Biochemist: A phenylalanine sits in a loop at this site, followed by a lysine and two arginines. It belongs to a calcineurin-like phosphoesterase superfamily protein from Enterobacterales.

The target sequence is: MIRQIAVFSDVHANLPALKAVLEDIDARQITEIYCLGDLVDFAPWPNEVIELVRQRQIPTVMGNHDDRVAFDRPVTPMAKHPPEERDARVEAIALSKATISAENMAYLRDLPFKRRVVLGEGDKAKSLLLVHASANAIHEYIYEDHSPSALAEMCAANHTDGMLMGHTHHAYVRQLATEQGKSLLMGNTGATGRIKPGEPLATYMICTWQEGDISAEIVTVEYNVVETVSAIIHSQIPDFYARELINNSLG

The starting nanobody is: QVQLQESGGGLVQAGGSLRLSCAASAADFERYYMGWYRQAPGKERAAAAAAYPNGETEAADSVKGRFTISRDNAKNTVYLQMNSLKPEDTAVYYCAAEIYSEGGKSYWGQGTQVTVSS

Here is the predicted structure of the unmutated complex.
């Protein structure tokens, strides 16, 4: 028996990217789909992204951008951002807060922090924890080189055989072993709607359970980036995000 | 501080049913992630079912279709309806609660024994 799930995250209101990812998932006939959050900010379709996820009944966890917008939290400057990005970020998040409908805000406020998926039966069953960032925090960066012992501790504390995460916008799959030889799967879905420099286009993850083994694969998906860029330019979203998307998409 | 008290465990014959209850002392119960975990002798504690604040639920593949988690926010209580019980379901069942604002800290009940005889 084979079980497959598709997992995407960090949509950031990029509706064309989300549609392309969902079309690719549907073409593969994978019907169990999860979203790891960050549905909003930086592109001009936050309501449409939320409504598509809701219409498709995709189980979703809260990302740090969803939380910040839905609970009207302050925007904290990031030391690594140049001044133009800091100003643009404040404006873009303020626009999300102002334009997302009351119904969609209520939806975001109700998103769970984590979800648990248990695949298979008996001694072959495997549990996956689905979080936006980490089991401990909605904003913790878990990069591919994160401490194996710290990751093993998170899995033990949560009684899970692996974690699927987003937030970093850098996709990876990592297999670890505990001191007692238990295999742990660490997956990062990358980003559907907002890639980082050096990353491929939109990404999502397929996680496969087969006869007690869990594995994952990063899938890259092309989408009409020009459509998103043009929409940002013709919106009140700062053009910084249009330039970022062009520059990062060209590599 | 959240305190959890499970009840409803016991001895049942295979094919039978039990309903577990977990009463919670929590001010904002409706915001808690509620779950049932189980631990068979010599095995690791494993998730059986979860009820999220937004009303969604999850169940492990091994119990899907047989176990149903539900919650009553007015009574600060979560339930596990266990049908078509098998000897393999024999375990201590633990109620767990977690709220996002506390960094994902989990609170656990003392557990209730479920024994399914063949």
């Amino acid at each position: 028996m084979i079980r497959q799930i598709a997992v995407f995250s960090d949509v950031h209101a990029n509706l064309p990217a989300l549609k392309a990812v969902l079309e690719d998932i549907d073409a593969r006939q994978i019907t169990e789909i999860y979203c790891l959050g960050d549905l909003v900010d930086f592109a001009p379709w936050p309501n449409e992204v939320i409504e598509l996820v809701r219409q498709r009944q995709i189980p979703t966890v809260m990302g740090n951008h969803d939380d910040r917008v839905a609970f009207d939290r302050p925007v904290t400057p990031m030391a690594k951002h140049p001044p133009e990005e800091r100003d643009a970020r404040v404006e873009a998040i303020a626009l999300s807060k102002a334009t997302i409908s009351a119904e969609n805000m209520a939806y975001l406020r109700d998103l769970p922090f984590k979800r648990r998926v248990v695949l298979g039966e008996g001694d072959k069953a495997k549990s996956l924890l689905l979080v936006h960032a980490s089991a401990n925090a909605i904003h913790e960066y878990i990069y591919e080189d994160h401490s194996p012992s710290a990751l093993a501790e998170m899995c033990a504390a949560n009684h899970t055989d692996g974690m699927l995460m987003g937030h970093t916008h850098h996709a990876y799959v990592r297999q670890l072993a505990t001191e007692q030889g238990k295999s742990l799967l660490m997956g990062n879905t990358g980003a559907t709607g907002r890639i980082k420099p050096g990353e491929p286009l939109a990404t999502y993850m397929i996680c496969t359970w087969q006869e007690g083994d869990i594995s994952a694969e990063i899938v890259t998906v092309e989408y009409n980036v020009v459509e998103t860029v043009s929409a940002i330019i013709h919106s009140q979203i700062p053009d910084f995000y249009a330039r970022e998307l062009i520059n990062n998409s060209l590599g | 501080q959240v305190q959890l008290q499970e009840s409803g465990g016991g001895l049942v014959q295979a094919g039978g049913s039990l309903r577990l209850s977990c009463a919670a002392s929590a001010a904002d119960f409706e915001r808690y992630y509620m779950g049932w975990y189980r631990q068979a002798p010599g095995k690791e504690r494993a998730a059986a079912a979860a009820a999220y604040p937004n009303g969604e639920t999850e169940a492990a593949d091994s119990v899907k279709g047989r176990f149903t988690i539900s919650r009553d926010n007015a009574k600060n209580t979560v339930y596990l309806q266990m049908n078509s019980l098998k000897p393999e379901d024999t375990a201590v069942y633990y109620c767990a609660a977690e709220i996002y604002s506390e960094g994902g800290k989990s609170y656990w009940g003392q557990g209730t024994q479920v024994t399914v005889s063949s």

How does the binder sit?

Structural biologist: Its CDR loops meet target residues Asp110 to Arg116, and its framework reaches Val118, His159 and several charged residues. Numbering runs sequentially along each chain, without an antibody scheme. Every structure and binding effect here is computed, not measured.

Biochemist: Which way does the binder mutation Glu58Asp shift predicted affinity?

Structural biologist: Upward; predicted affinity rises. This CDR2 residue forms a salt bridge with target Arg115 both before and after. The shorter aspartate may hold that charge pair with less flexibility, though the contacts alone don't explain the gain. Asp58 joins the running best.

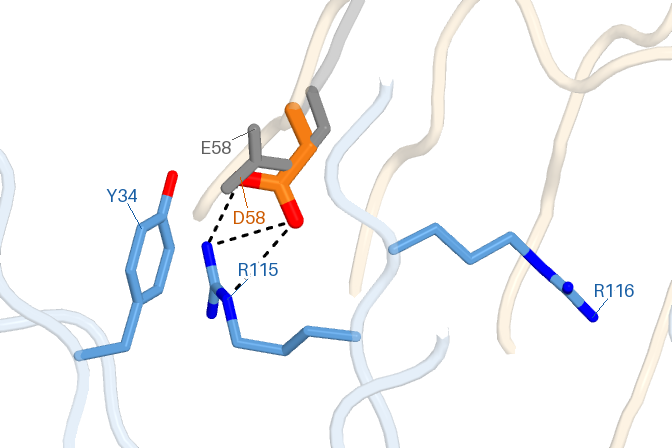
Glu58Asp near target Arg115 and Arg116, with the old side chain gray, the new one orange and target residues blue. Only one of the repeated predictions is pictured each time, with dashes for its possible hydrogen bonds; the text follows the consensus of the predictions, so the two can differ.

Biochemist: Would Tyr52Arg, also in CDR2, tighten or loosen the grip?

Structural biologist: Loosen it greatly, the prediction says. Binder Tyr52 packs against target Pro112 and Arg115, whereas the arginine variant finds no reliable pose. It trades a flat ring for a positive charge beside an already basic stretch, probably a poor exchange.

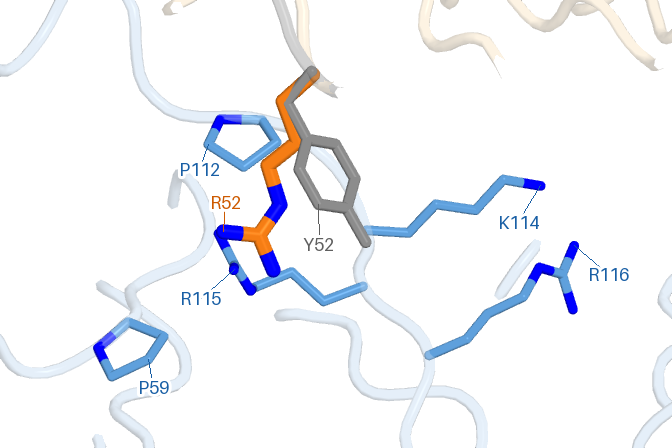
Tyr52Arg laid onto the earlier pose, near target Pro112, Lys114 and Arg115.

Biochemist: Does Tyr33Arg, in CDR1, make a better or a worse binder?

Structural biologist: A far worse one, as modelled. Binder Tyr33 rests on target Pro112 and Phe113 and hydrogen-bonds to the Phe113 backbone. With arginine, no convincing complex emerges. A charged group plausibly suits this nonpolar patch badly, especially with target Lys114 next door.

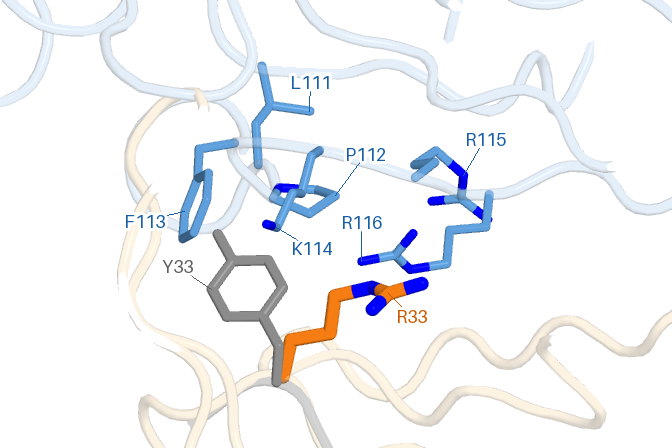
Tyr33Arg laid onto the earlier pose, near target Pro112, Phe113 and Lys114.

Biochemist: Would one expect Gly104Asp to bind less well than the running best?

Structural biologist: Yes, much weaker binding is predicted. Gly104, in CDR3, only grazes target Lys114. An acid might seem a natural partner for that lysine, but the aspartate makes no lasting target contact and the binder shifts position. The loop may depend on glycine's small size or flexibility.

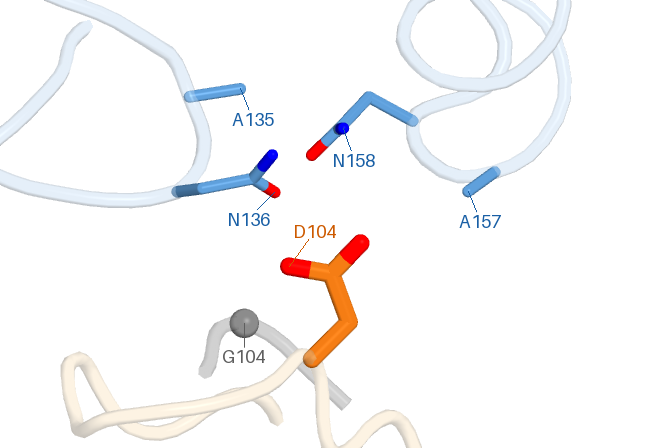
Gly104Asp with the old binder laid onto the new pose, near target Ala135, Asn136 and Asn158.

Biochemist: Is binding impaired by Tyr52Phe?

Structural biologist: Yes, severely, in the prediction. Phenylalanine keeps the ring that lies against target Pro112 and Arg115, yet the binder has no dependable placement. That suggests the hydroxyl matters. Tyr52 hydrogen-bonds to the target's Arg116 backbone in the starting design, but that bond isn't evident in the running best, so the explanation is tentative.

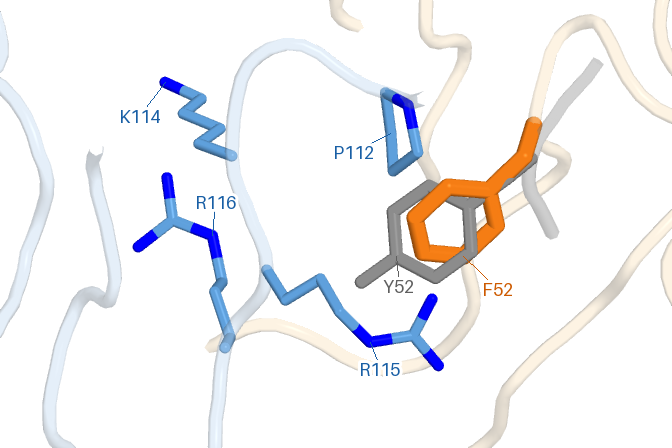
Tyr52Phe beside target Pro112, Arg115 and Arg116.

Biochemist: Would you expect Glu56Tyr to loosen the binder's hold?

Structural biologist: Yes, I expect it to loosen sharply. Glu56, in CDR2, shares target Arg115 with binder Asp58, each forming a salt bridge. Tyrosine removes one of those charges and adds bulk, and the pose becomes uncertain. The arginine seems to favor having both acids.

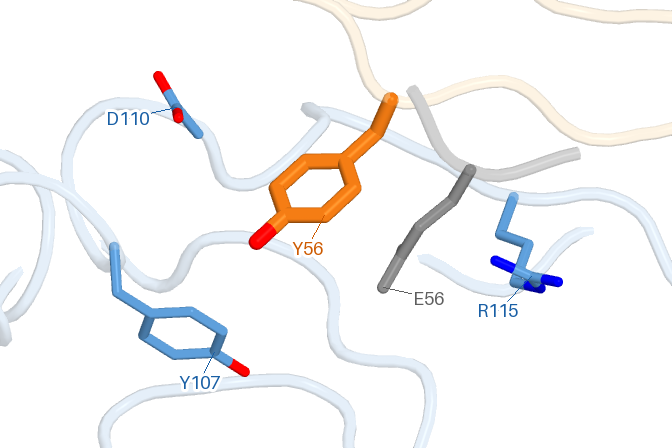
Glu56Tyr near target Tyr107, Asp110 and Arg115.

Biochemist: In which direction does Tyr52Glu move predicted affinity?

Structural biologist: Downward; affinity is expected to drop steeply. Glutamate could in principle pair with target Arg115, but no trustworthy pose forms. Complementary charge apparently cannot replace the tyrosine's packing on target Pro112 and Arg115.

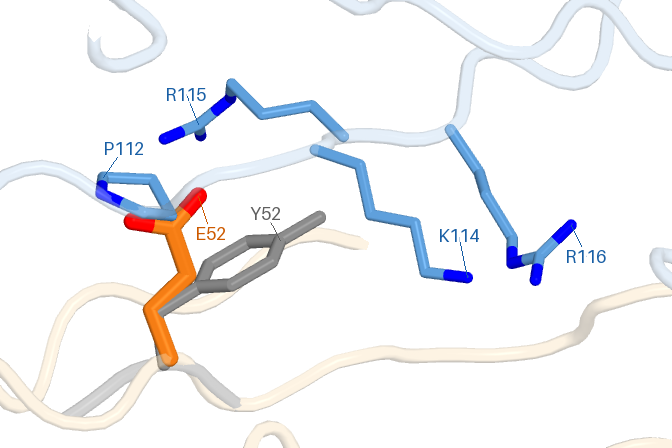
Tyr52Glu laid onto the earlier pose, near target Pro112, Arg115 and Arg116.

Biochemist: Does Gly104Arg make the grip tighter or looser?

Structural biologist: Much looser, by prediction. The glycine's light touch on target Lys114 gives way to a complex that cannot be placed with confidence. Repulsion from the lysine could contribute, but since aspartate also fares badly, losing glycine itself is the simpler inference.

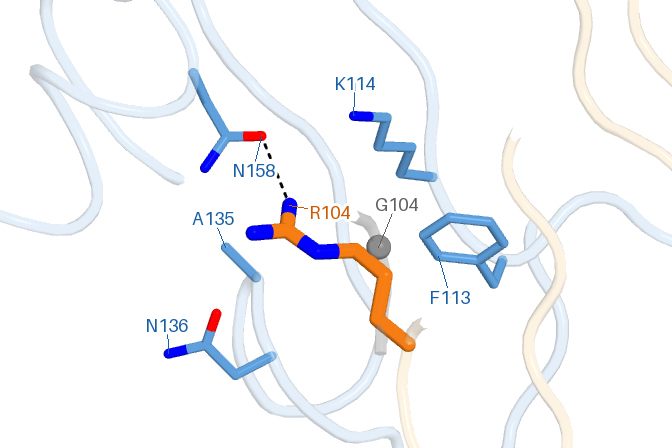
Gly104Arg near target Phe113, Lys114 and Asn136.

Biochemist: Is the binder better or worse with Tyr52Asn?

Structural biologist: It is predicted to be far worse. Asparagine can form hydrogen bonds, but it is short and lacks the broad face that tyrosine lays against target Pro112 and Arg115. No settled pose results, so polarity alone seems insufficient.

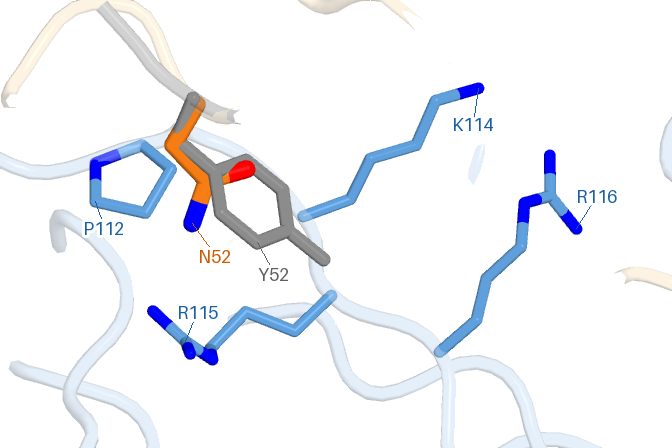
Tyr52Asn laid onto the earlier pose, near target Pro112, Arg115 and Arg116.

Biochemist: Is Tyr100Ile predicted to bind less well than the running best?

Structural biologist: Yes, weaker binding is predicted. Tyr100, in CDR3, packs against target Phe113 and Ile138. Isoleucine only brushes Phe113 and loses Ile138, probably for lack of reach. Binder Tyr33 picks up packing on target Lys114, but that doesn't appear to compensate.

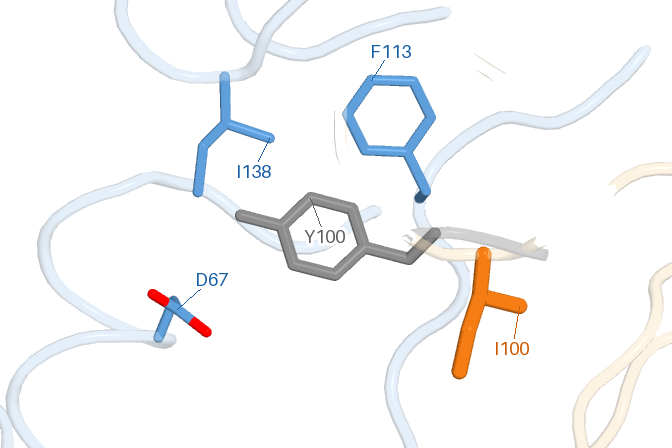
Tyr100Ile near target Phe113 and Ile138.

Biochemist: Does Tyr52Lys impair binding?

Structural biologist: Yes, the model has it badly impaired. The packing on target Pro112 and Arg115 gives way to an unresolved pose. Lysine's flexible chain is presumably a poor stand-in for the ring, and its charge would sit near Arg115.

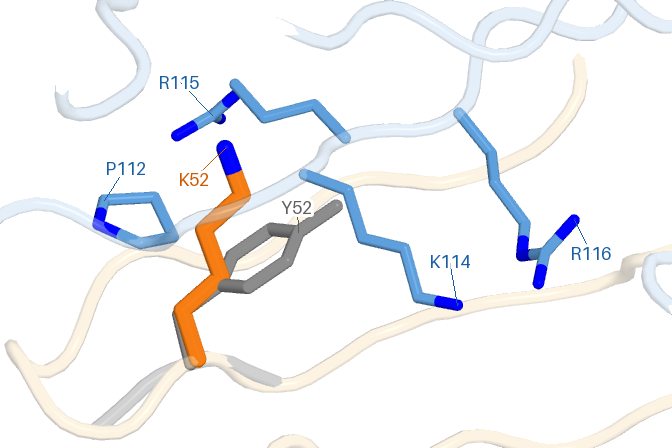
Tyr52Lys laid onto the earlier pose, near target Pro112, Lys114 and Arg115.

Biochemist: Do you expect the hold to slacken with Glu98Tyr?

Structural biologist: Yes, it is expected to slacken greatly. In the running best, this CDR3 glutamate packs on target Lys114 and forms salt bridges with both Lys114 and Arg116. Tyrosine can make neither bridge, which may be why no credible pose appears.

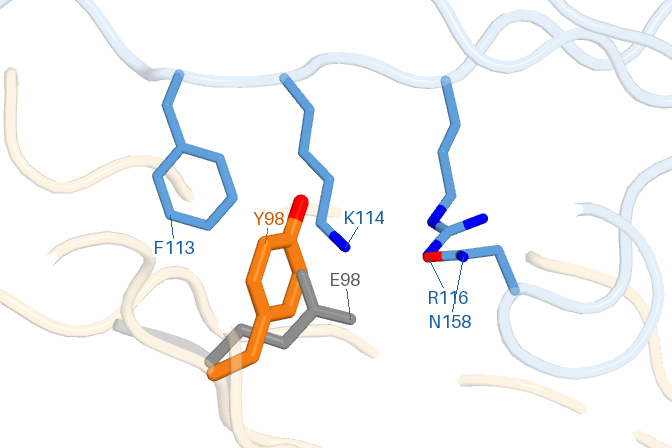
Glu98Tyr laid onto the earlier pose, near target Phe113, Lys114 and Arg116.

Biochemist: Where does Glu98Pro send predicted affinity?

Structural biologist: Far downward, in all likelihood, according to the model. Proline also gives up the salt bridges to target Lys114 and Arg116, and the binder's position is left undetermined. It may additionally distort the backbone at the base of CDR3.

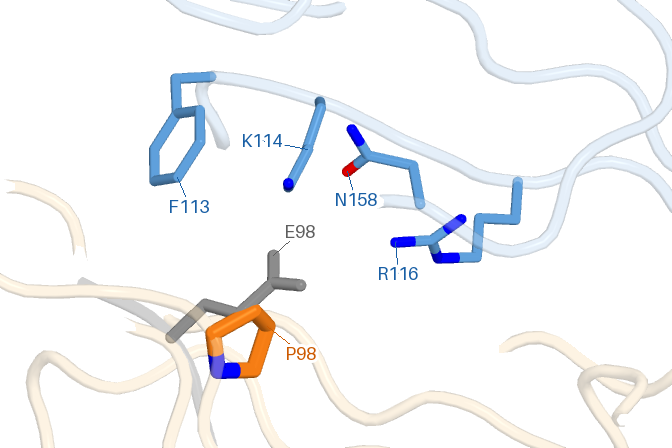
Glu98Pro laid onto the earlier pose, near target Lys114, Arg116 and Asn158.

Biochemist: Would Tyr33Ile tighten or loosen the grip?

Structural biologist: Tighten it greatly, the prediction says. Isoleucine keeps the packing on target Phe113 while giving up the Pro112 contact and the backbone hydrogen bond. Meanwhile, binder Tyr100 gains packing on target Ala137 and a hydrogen bond to the Ile138 backbone. A compact nonpolar side chain may suit Phe113 and let CDR3 settle more closely. Ile33 joins Asp58 in the running best.

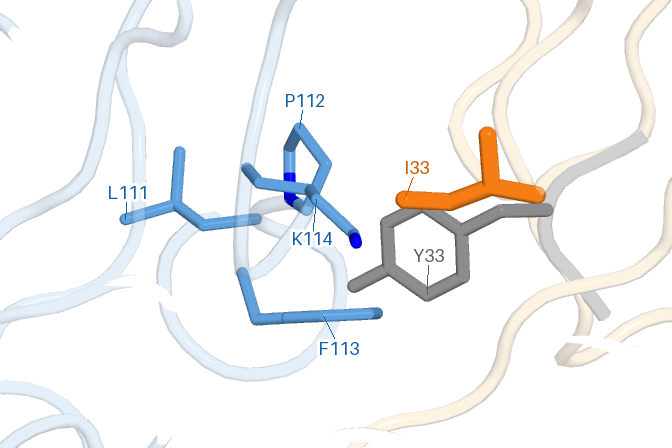
Tyr33Ile beside target Pro112, Phe113 and Lys114.

Biochemist: On that background, does Glu98Met give a better or a worse binder?

Structural biologist: A far worse one, as computed. Glu98 now packs on target Phe113 as well as Lys114, and still bridges Lys114 and Arg116. Methionine is similar in length but uncharged, and yields no reliable complex. Together with tyrosine and proline, that points to the negative charge as the key feature.

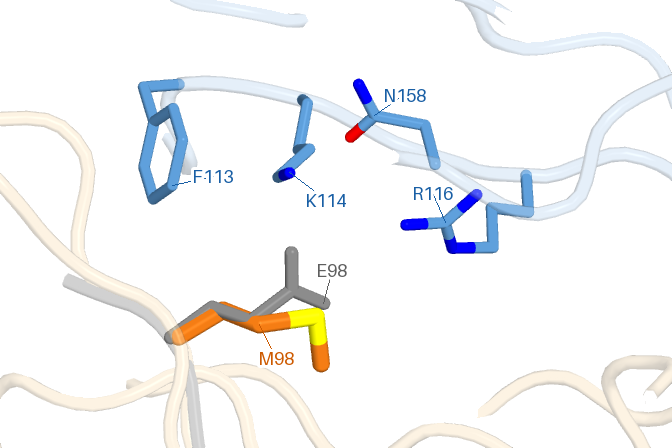
Glu98Met laid onto the earlier pose, near target Phe113, Lys114 and Arg116.

Biochemist: Would one anticipate Asn54His falling short of the running best?

Structural biologist: Yes, much weaker binding is expected. Asn54, in CDR2, packs on target Asp110. Histidine keeps that contact and adds a hydrogen bond to it, but binder Tyr100 loses its bond to the target's Ile138 backbone. The larger ring may nudge the binder, so that a local gain costs more elsewhere.

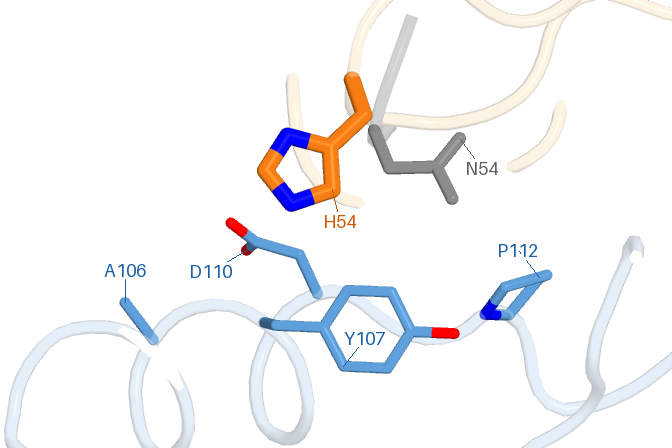
Asn54His near target Tyr107, Asp110 and Pro112.

Biochemist: With Ile33 in place, is binding impaired by Tyr52Glu?

Structural biologist: Yes, it is predicted to be heavily impaired here too. Tyr52 still packs on target Pro112 and Arg115, and glutamate again leaves no convincing pose. The gain from Ile33 apparently doesn't make this tyrosine dispensable.

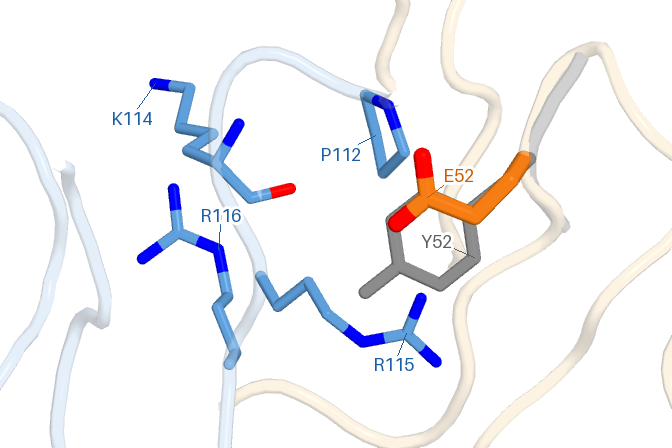
Tyr52Glu in the Ile33 binder, laid onto the earlier pose near target Pro112 and Arg115.

Biochemist: Which design comes out best across these steps?

Structural biologist: Tyr33Ile + Glu58Asp, which is predicted to bind far better than the start and has a confidently modelled interface.

Its sequence is: QVQLQESGGGLVQAGGSLRLSCAASAADFERYIMGWYRQAPGKERAAAAAAYPNGETDAADSVKGRFTISRDNAKNTVYLQMNSLKPEDTAVYYCAAEIYSEGGKSYWGQGTQVTVSS

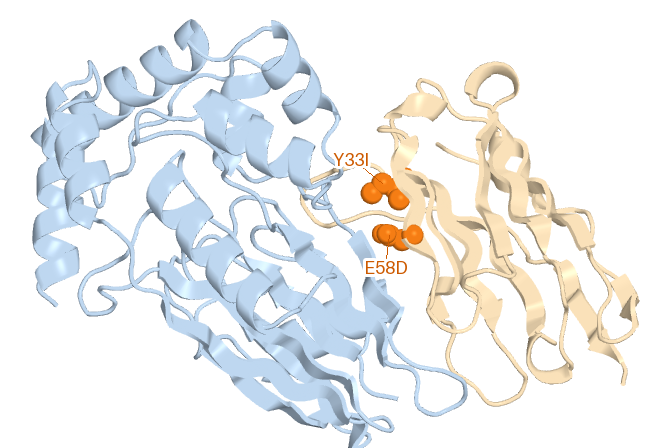
The whole final complex, with the target pale blue, the binder pale orange, and Ile33 and Asp58 as orange spheres.

Biochemist: So what does this target want from a binder?

Structural biologist: The predictions favor acids facing its basic stretch: binder Glu56 and Asp58 at target Arg115, and Glu98 at Lys114 and Arg116. They also favor shaped packing, with compact, nonpolar Ile33 on target Phe113, Tyr52 on Pro112 and Arg115, and Tyr100 reaching Phe113, Ala137 and Ile138. Binder position 54 does better with asparagine than histidine, and 104 with glycine than either charged replacement.

The framework adds contacts that no step tests. Binder Tyr37, Arg45 and Trp108 pack on target His159, while Lys43, Glu44 and Asp61 pair with target Asp123, Lys182 and Arg3, respectively.

The predictions argue against removing the charge at binder position 56 or 98, putting arginine at 33, shortening Tyr100 to isoleucine, or replacing Tyr52, even with phenylalanine. They also caution against valuing one new hydrogen bond above the fit of the whole interface.